Biochemist: The target is a 3'-5' exonuclease from Bifidobacterium: MNQGFAVVDFETTGLSPAKGDRAIEIGLVHVAPDGTLEDEHETLIHVDRSVGASWVHHITARDLLHAPDFEGIAHELRDLLAGRVFVAHNVSFDSRFLLAEYSRMGASIPVHQSTMLCTMKLSRSLIGRGKLSDCCDYFGIANEDAHSALSDAHATALLLGRLLEADPNWPGFQRRLESAADAAEQWPTFAALPKGQWLPRGTHAAAQRQLTFGH

The starting design is a 94-residue minibinder: QHQQILAQLQQRYQQMQQEFQQLQQQLQALRAKMDAAKAAGADFEELEELQEQIEKVLTELWDLEKEMQATMDDMQEVMENDDDDDDDFFRFQQ

Co-folded model of the target and the binder:
Amino acid sequence: MNQGFAVVDFETTGLSPAKGDRAIEIGLVHVAPDGTLEDEHETLIHVDRSVGASWVHHITARDLLHAPDFEGIAHELRDLLAGRVFVAHNVSFDSRFLLAEYSRMGASIPVHQSTMLCTMKLSRSLIGRGKLSDCCDYFGIANEDAHSALSDAHATALLLGRLLEADPNWPGFQRRLESAADAAEQWPTFAALPKGQWLPRGTHAAAQRQLTFGH
Amino acid sequence: QHQQILAQLQQRYQQMQQEFQQLQQQLQALRAKMDAAKAAGADFEELEELQEQIEKVLTELWDLEKEMQATMDDMQEVMENDDDDDDDFFRFQQ
């Protein structure tokens, strides 16, 4: 049975896992085959290196101190991804990080052209716009916290819904849903690894804002 | 059809290279403004406004570099793919 899509956004220390850059935040939104948004998940991801690029993601080393490392989320993340089409806005970027993080654990995952979908490419084809913010403006989708992993994943999930509405009979949607379902058992398991507790970013920032504004 | 897609991607990539150069020049000019303001003893508010402009340009460069890499990956995929009908470049029955 087709489970639908997993829409993902990563925040990262840099732009290239081949140069040693790591994922430091993930946002994930499940979307049903018909485009209905389902559950949401997010966590910061601990790394033992400079977080870099704080002007983009606004994540500090202190924010990551109590976050799980990728190994600590790998099994739960696997359960959220297996059987679903991997979706991102610019999926080449996010899939490269996903593949690299699992590869560091010695694992190969079935994320490739037939099991993933790029909302940036589809939007360019449908409306002539590539950037997520431009696509959101076109459809009236709010994204108040851009470059927050969950906010961007949620905006991308809403965009995916609009793409599904635009041509629900495009064979590419159904073929990917079927391919992802067929590939579900190819996902490795990590049930023996210790589980880390998922840590969302917004709790720390929200508390700090309340203190500074004197409620 | 592959040749037309490839030409389209190449043109898009060239446009992004020009935009990248323009943003780099803008960043260089903003950094020079910041250095001059610091040397002149500018107040905190002026320095903070310049820093915000610098960070906006850095974010644009970050996003543009990601898109440029994706376009390069697409060009390579088109050049190597000669029998896969699952082509993300042409969907929506157009």

Where does it sit?

Structural biologist: Its second helix lies across target W55, V56, L15 and F93, with binder D73 and D74 forming salt bridges to target R96 and K121. Further along, binder F89 and F92 rest on the target helix carrying K121 and L122. All structures and outcomes here are computed, with no measurement behind them.

Biochemist: The first trial makes E55->D and L58->K in the binder's second helix. What happens?

Structural biologist: Predicted affinity is higher, and both substitutions carry forward. Both positions still touch target W55, while K58 also reaches target H215 and hydrogen-bonds to its backbone. The binder shifts, bringing its M34 and K38 against target F213. Engaging this C-terminal tail probably helps, though neither substitution can be credited alone.

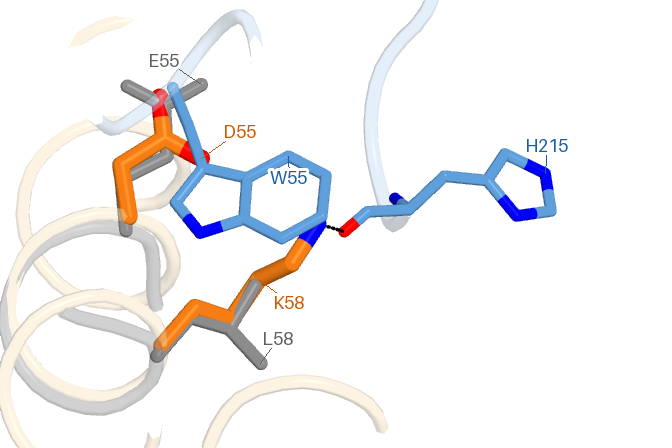
E55->D and L58->K near target W55 and H215, with old side chains gray, new ones orange and target residues blue. Dashes in these pictures mark polar contacts in a single prediction; the discussion ignores those that don't recur across predictions.

Biochemist: What about I54->Q with W62->I?

Structural biologist: Predicted affinity is far lower, and the binder cannot be placed reliably. Its I54 only grazes the tail, but W62 covers target G14, L15, A53 and V56. Isoleucine may be too small to replace that broad ring.

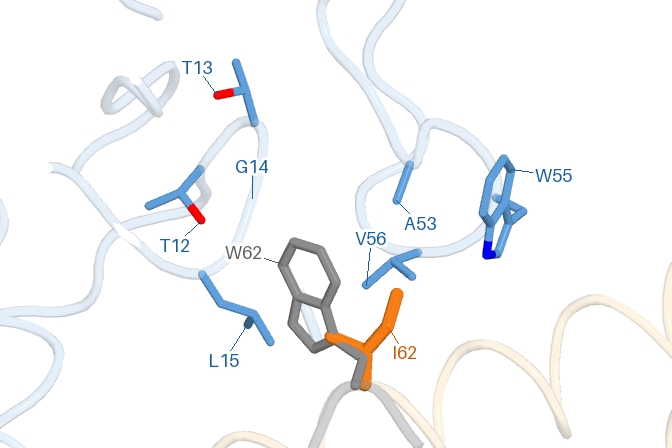
W62->I near target G14, L15, A53 and V56.

Biochemist: And Q1->G with F89->I?

Structural biologist: Predicted affinity is about the same, so neither is kept. Binder position 1 has no lasting contact either way. In the third helix, I89 retains target K121 and adds L122, W170 and a backbone hydrogen bond to S125. Binder D87 and R91 lose contacts, perhaps offsetting this.

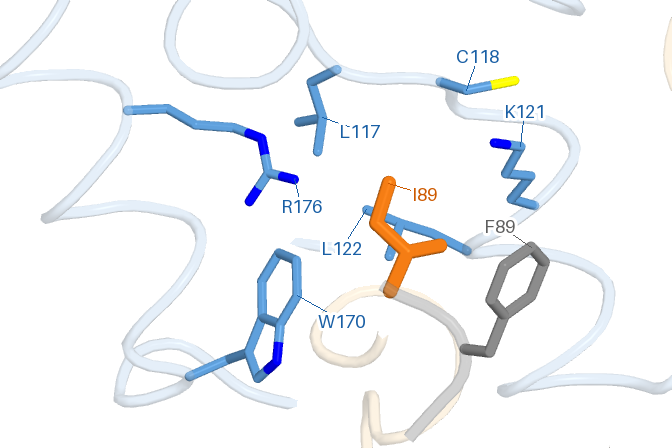
F89->I near target K121, L122 and W170, with the old binder overlaid on the new pose.

Biochemist: How do Q51->Y, I54->H and A70->H fare?

Structural biologist: They give much lower predicted affinity. Binder H70 gains a hydrogen bond to target N90, but the pose moves. Y51 loses the glutamine's contacts with target Q210, F213 and G214, H54 holds nothing, and binder M34 and K38 leave F213. Releasing the tail plausibly outweighs the new bond.

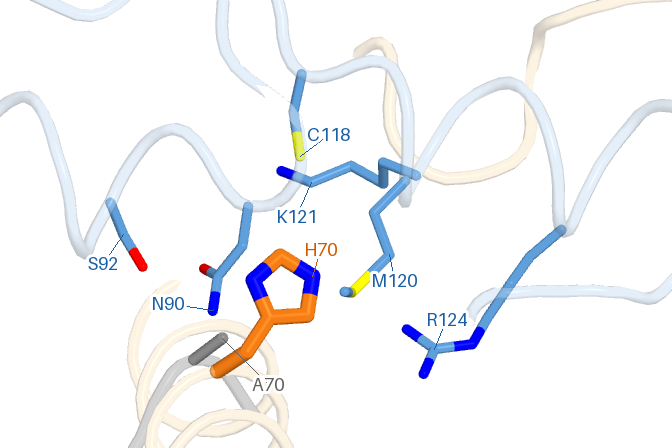
A70->H near target N90, S92 and M120.

Biochemist: Next come I54->Y, D73->T and R91->T.

Structural biologist: Predicted affinity is lower. Binder T91 hydrogen-bonds to target W170, where arginine rests against it, but neutral T73 cannot keep the salt bridge to target R96. Y54 finds no stable partner, and binder K38 and Q51 lose hydrogen bonds to the tail. Either region could account for the decline.

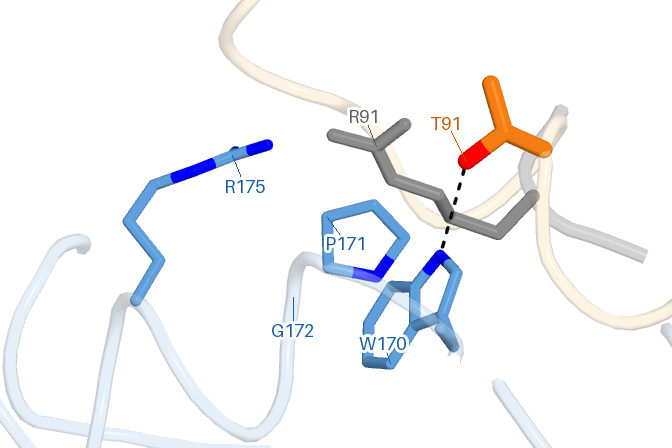
R91->T near target W170 and R175.

Biochemist: What do L47->F and Q51->M do?

Structural biologist: They lower predicted affinity. Both binder positions lose target F213, as do M34 and K38. Methionine also lacks the amide with which glutamine can bond to the target backbone at G214. Extra hydrophobicity apparently does not suffice to hold the tail.

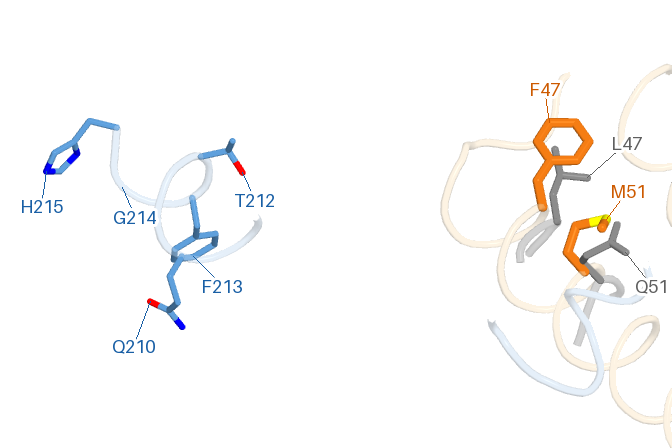
L47->F and Q51->M near target Q210, F213 and G214.

Biochemist: And M34->W with Q69->M?

Structural biologist: Predicted affinity hardly moves. In the first helix, W34 keeps target F213 and adds H215, while M69 only brushes target L15 and R96. Other binder residues gain H215 contacts, but K38 and K58 lose their hydrogen bonds to the tail, suggesting an even trade.

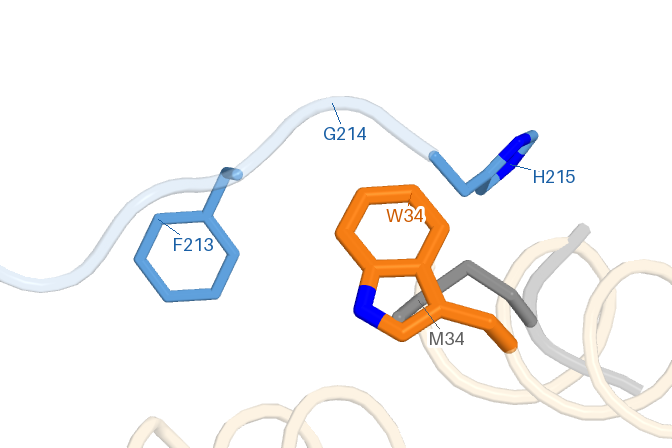
M34->W near target F213, G214 and H215.

Biochemist: What follows from L47->D and W62->Y?

Structural biologist: A far lower predicted affinity. Binder Y62 keeps target L15, A53 and V56 but loses G14. The pose shifts, and binder positions 34, 38 and 47 all let go of target F213. Charged aspartate is probably a poor neighbor for that ring, though the tyrosine may contribute too.

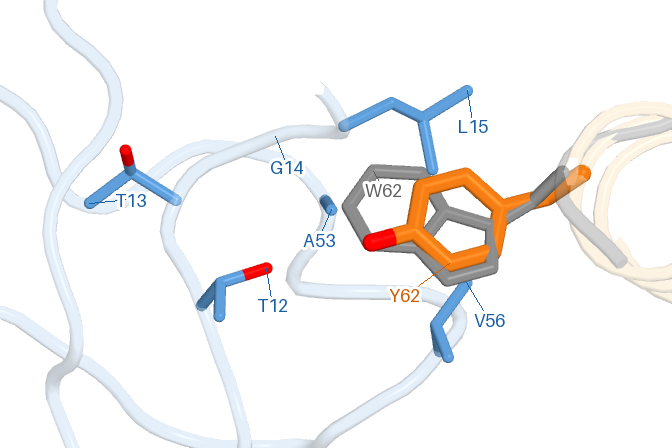
W62->Y near target G14, L15, A53 and V56.

Biochemist: Suppose Q69->M is paired with D87->E.

Structural biologist: Predicted affinity stays level. Binder M69 settles against target L15, while E87 gives up the aspartate's salt bridge to target R175 and merely grazes W170. The gain and loss may cancel.

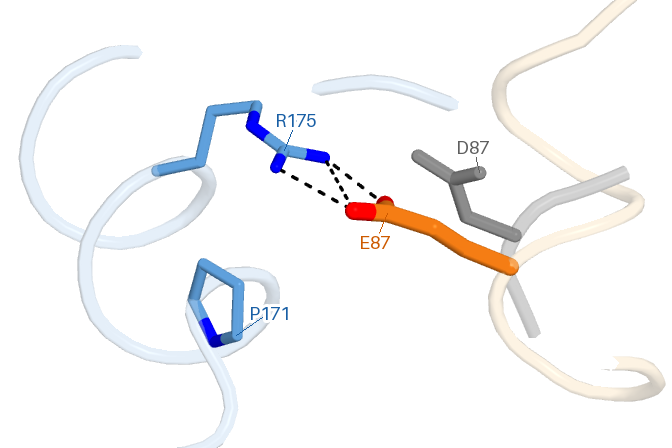
D87->E near target P171 and R175.

Biochemist: How about R12->Q, W62->I and D74->E?

Structural biologist: Predicted affinity is much lower, with no dependable pose to inspect. Replacing binder R12 removes a positive charge near target R124, and E74 keeps the charge that pairs with target K121. Suspicion falls on W62->I, shared by both trials that leave the binder unplaced, although neither isolates it.

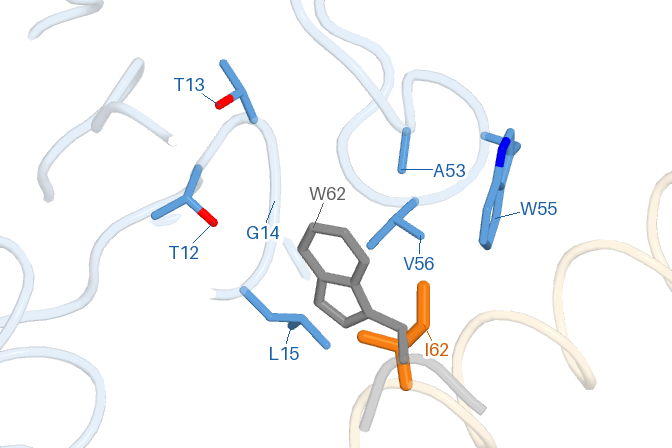
W62->I beside target G14, L15, A53 and V56.

Biochemist: And T59->V, W62->Y and E65->A?

Structural biologist: Here too, predicted affinity is far lower. Binder V59 sits more firmly on target W55 and V56. Y62 hydrogen-bonds to target T12 but loses G14 and A53, and the short A65 scarcely reaches target L15. Thinner coverage of this patch is a likely cause.

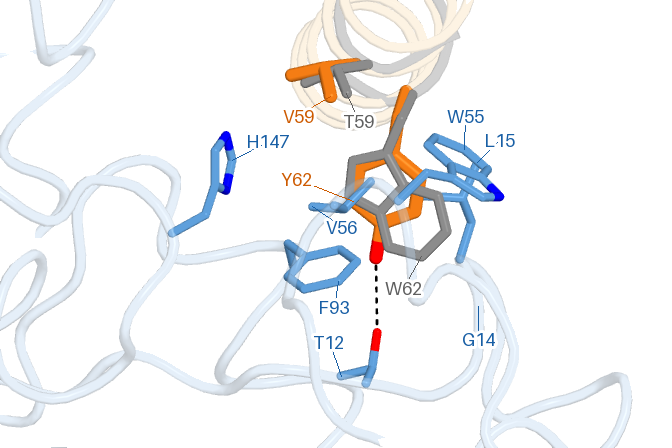
W62->Y and T59->V near target T12, L15, W55 and V56.

Biochemist: What comes of K38->Y with E65->D?

Structural biologist: The pair has lower predicted affinity. Binder D65 still meets target L15, but Y38 loses the lysine's packing and hydrogen bond at target F213. Binder L47 and Q51 also leave that ring, again pointing to the tail.

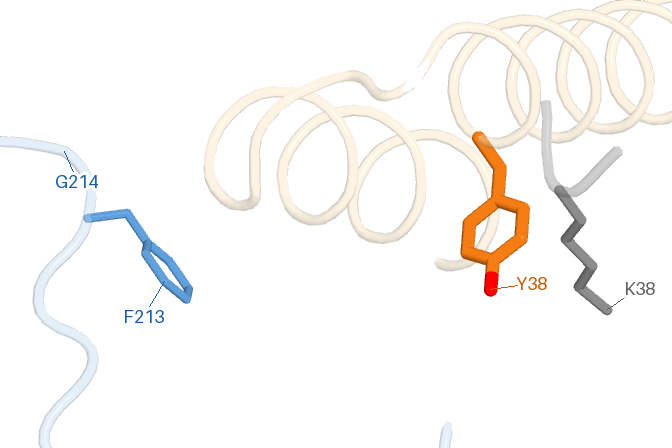
K38->Y near target F213 and G214.

Biochemist: Then M34->T, E77->L and D88->N?

Structural biologist: Predicted affinity is essentially unchanged, so the best design so far still carries only E55->D and L58->K. Binder T34 keeps target F213 and adds G214. L77 loses a hydrogen bond to target Q113, and N88 a salt bridge to target R176. New tail contacts from binder E48 and I54 may compensate.

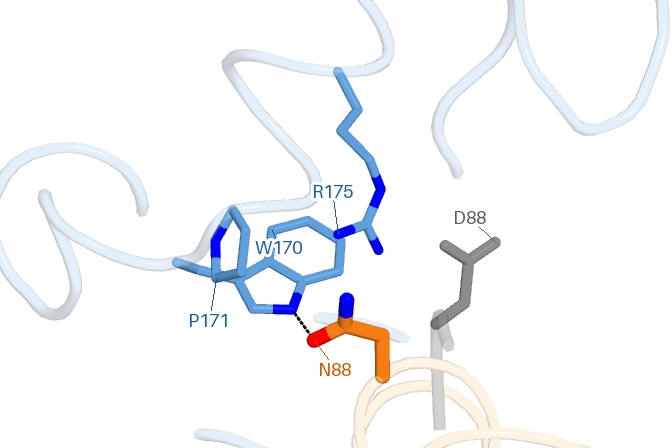
D88->N near target W170 and R175, with the old binder overlaid on the new pose.

Biochemist: What about M16->Q, E60->D and D88->E?

Structural biologist: Predicted affinity is higher, and all three join the best design so far. Binder Q16 only skims target R124, and position 60 stays without a steady partner. E88 keeps target W170 and R176, adding a backbone hydrogen bond to W170 and a salt bridge to R175, which binder D87 relinquishes. Binder F89 also gains target L122 and S125. Glutamate's longer reach is a plausible explanation, but it is not tested alone.

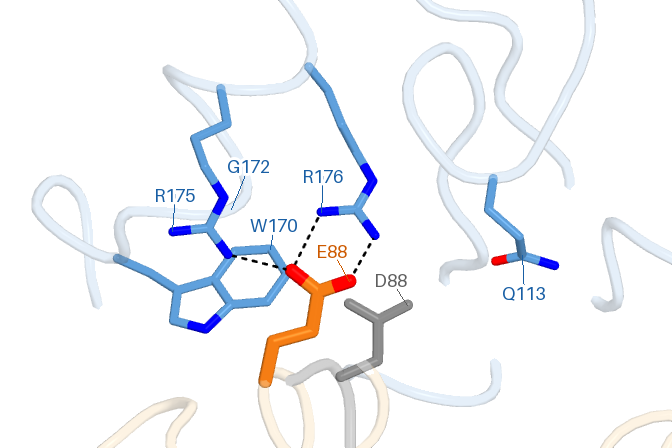
D88->E near target W170, R175 and R176.

Biochemist: On that design, what do E65->T and D85->E do?

Structural biologist: They leave predicted affinity about where it is, and neither is kept. Binder T65 preserves the contact with target L15. E85 newly touches target Q113, while binder E48 slips off target F213.

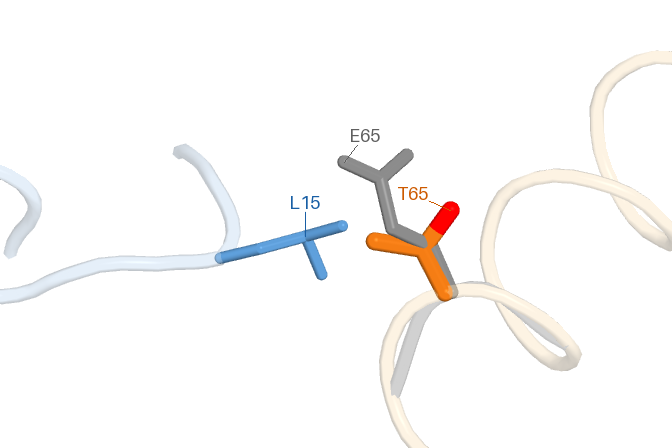
E65->T near target L15.

Biochemist: And F44->Y with E65->F?

Structural biologist: Predicted affinity comes out lower. Binder Y44 keeps target F213 but loses R209 and Q210, perhaps because its hydroxyl fits poorly. F65 still touches target L15, while binder D63 loses its hydrogen bond to target H147. Either substitution could be responsible.

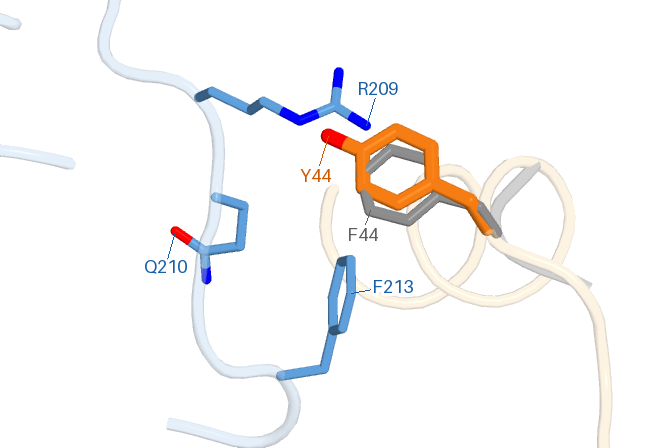
F44->Y near target R209, Q210 and F213.

Biochemist: Which design is best overall?

Structural biologist: The one carrying M16->Q, E55->D, L58->K, E60->D and D88->E: QHQQILAQLQQRYQQQQQEFQQLQQQLQALRAKMDAAKAAGADFEELEELQEQIDKVKTDLWDLEKEMQATMDDMQEVMENDDDDDDEFFRFQQ

Its predicted affinity is far higher than the starting design's, and its interface is modelled with confidence.

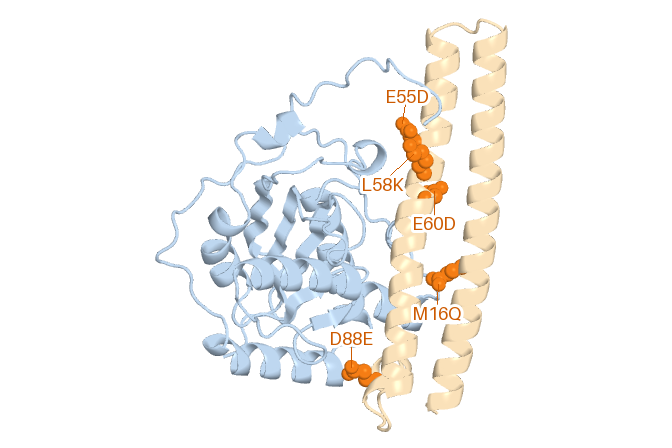
The final complex, with the target pale blue, the binder pale orange and substituted side chains as orange spheres.

Biochemist: So what does this target want from a binder?

Structural biologist: The predictions favor tryptophan at binder position 62, spread over target G14, L15, A53 and V56. They also favor enclosing target F213 with nonpolar binder M34, F44 and L47, while binder K38, Q51 and K58 hydrogen-bond to the tail's backbone.

The target's basic residues suit acidic partners: binder D73 for R96, D74 for K121, and E88 for R175 and R176. Hydrophobic side chains at binder positions 89 and 92 cover target L122 and W170.

The predictions argue against shrinking binder W62, putting a charge at position 47, or replacing its tail-binding K38 and Q51 with aromatic or nonpolar side chains, though all of that evidence comes from combined substitutions. Added contacts seem to count for little when established ones are lost in exchange.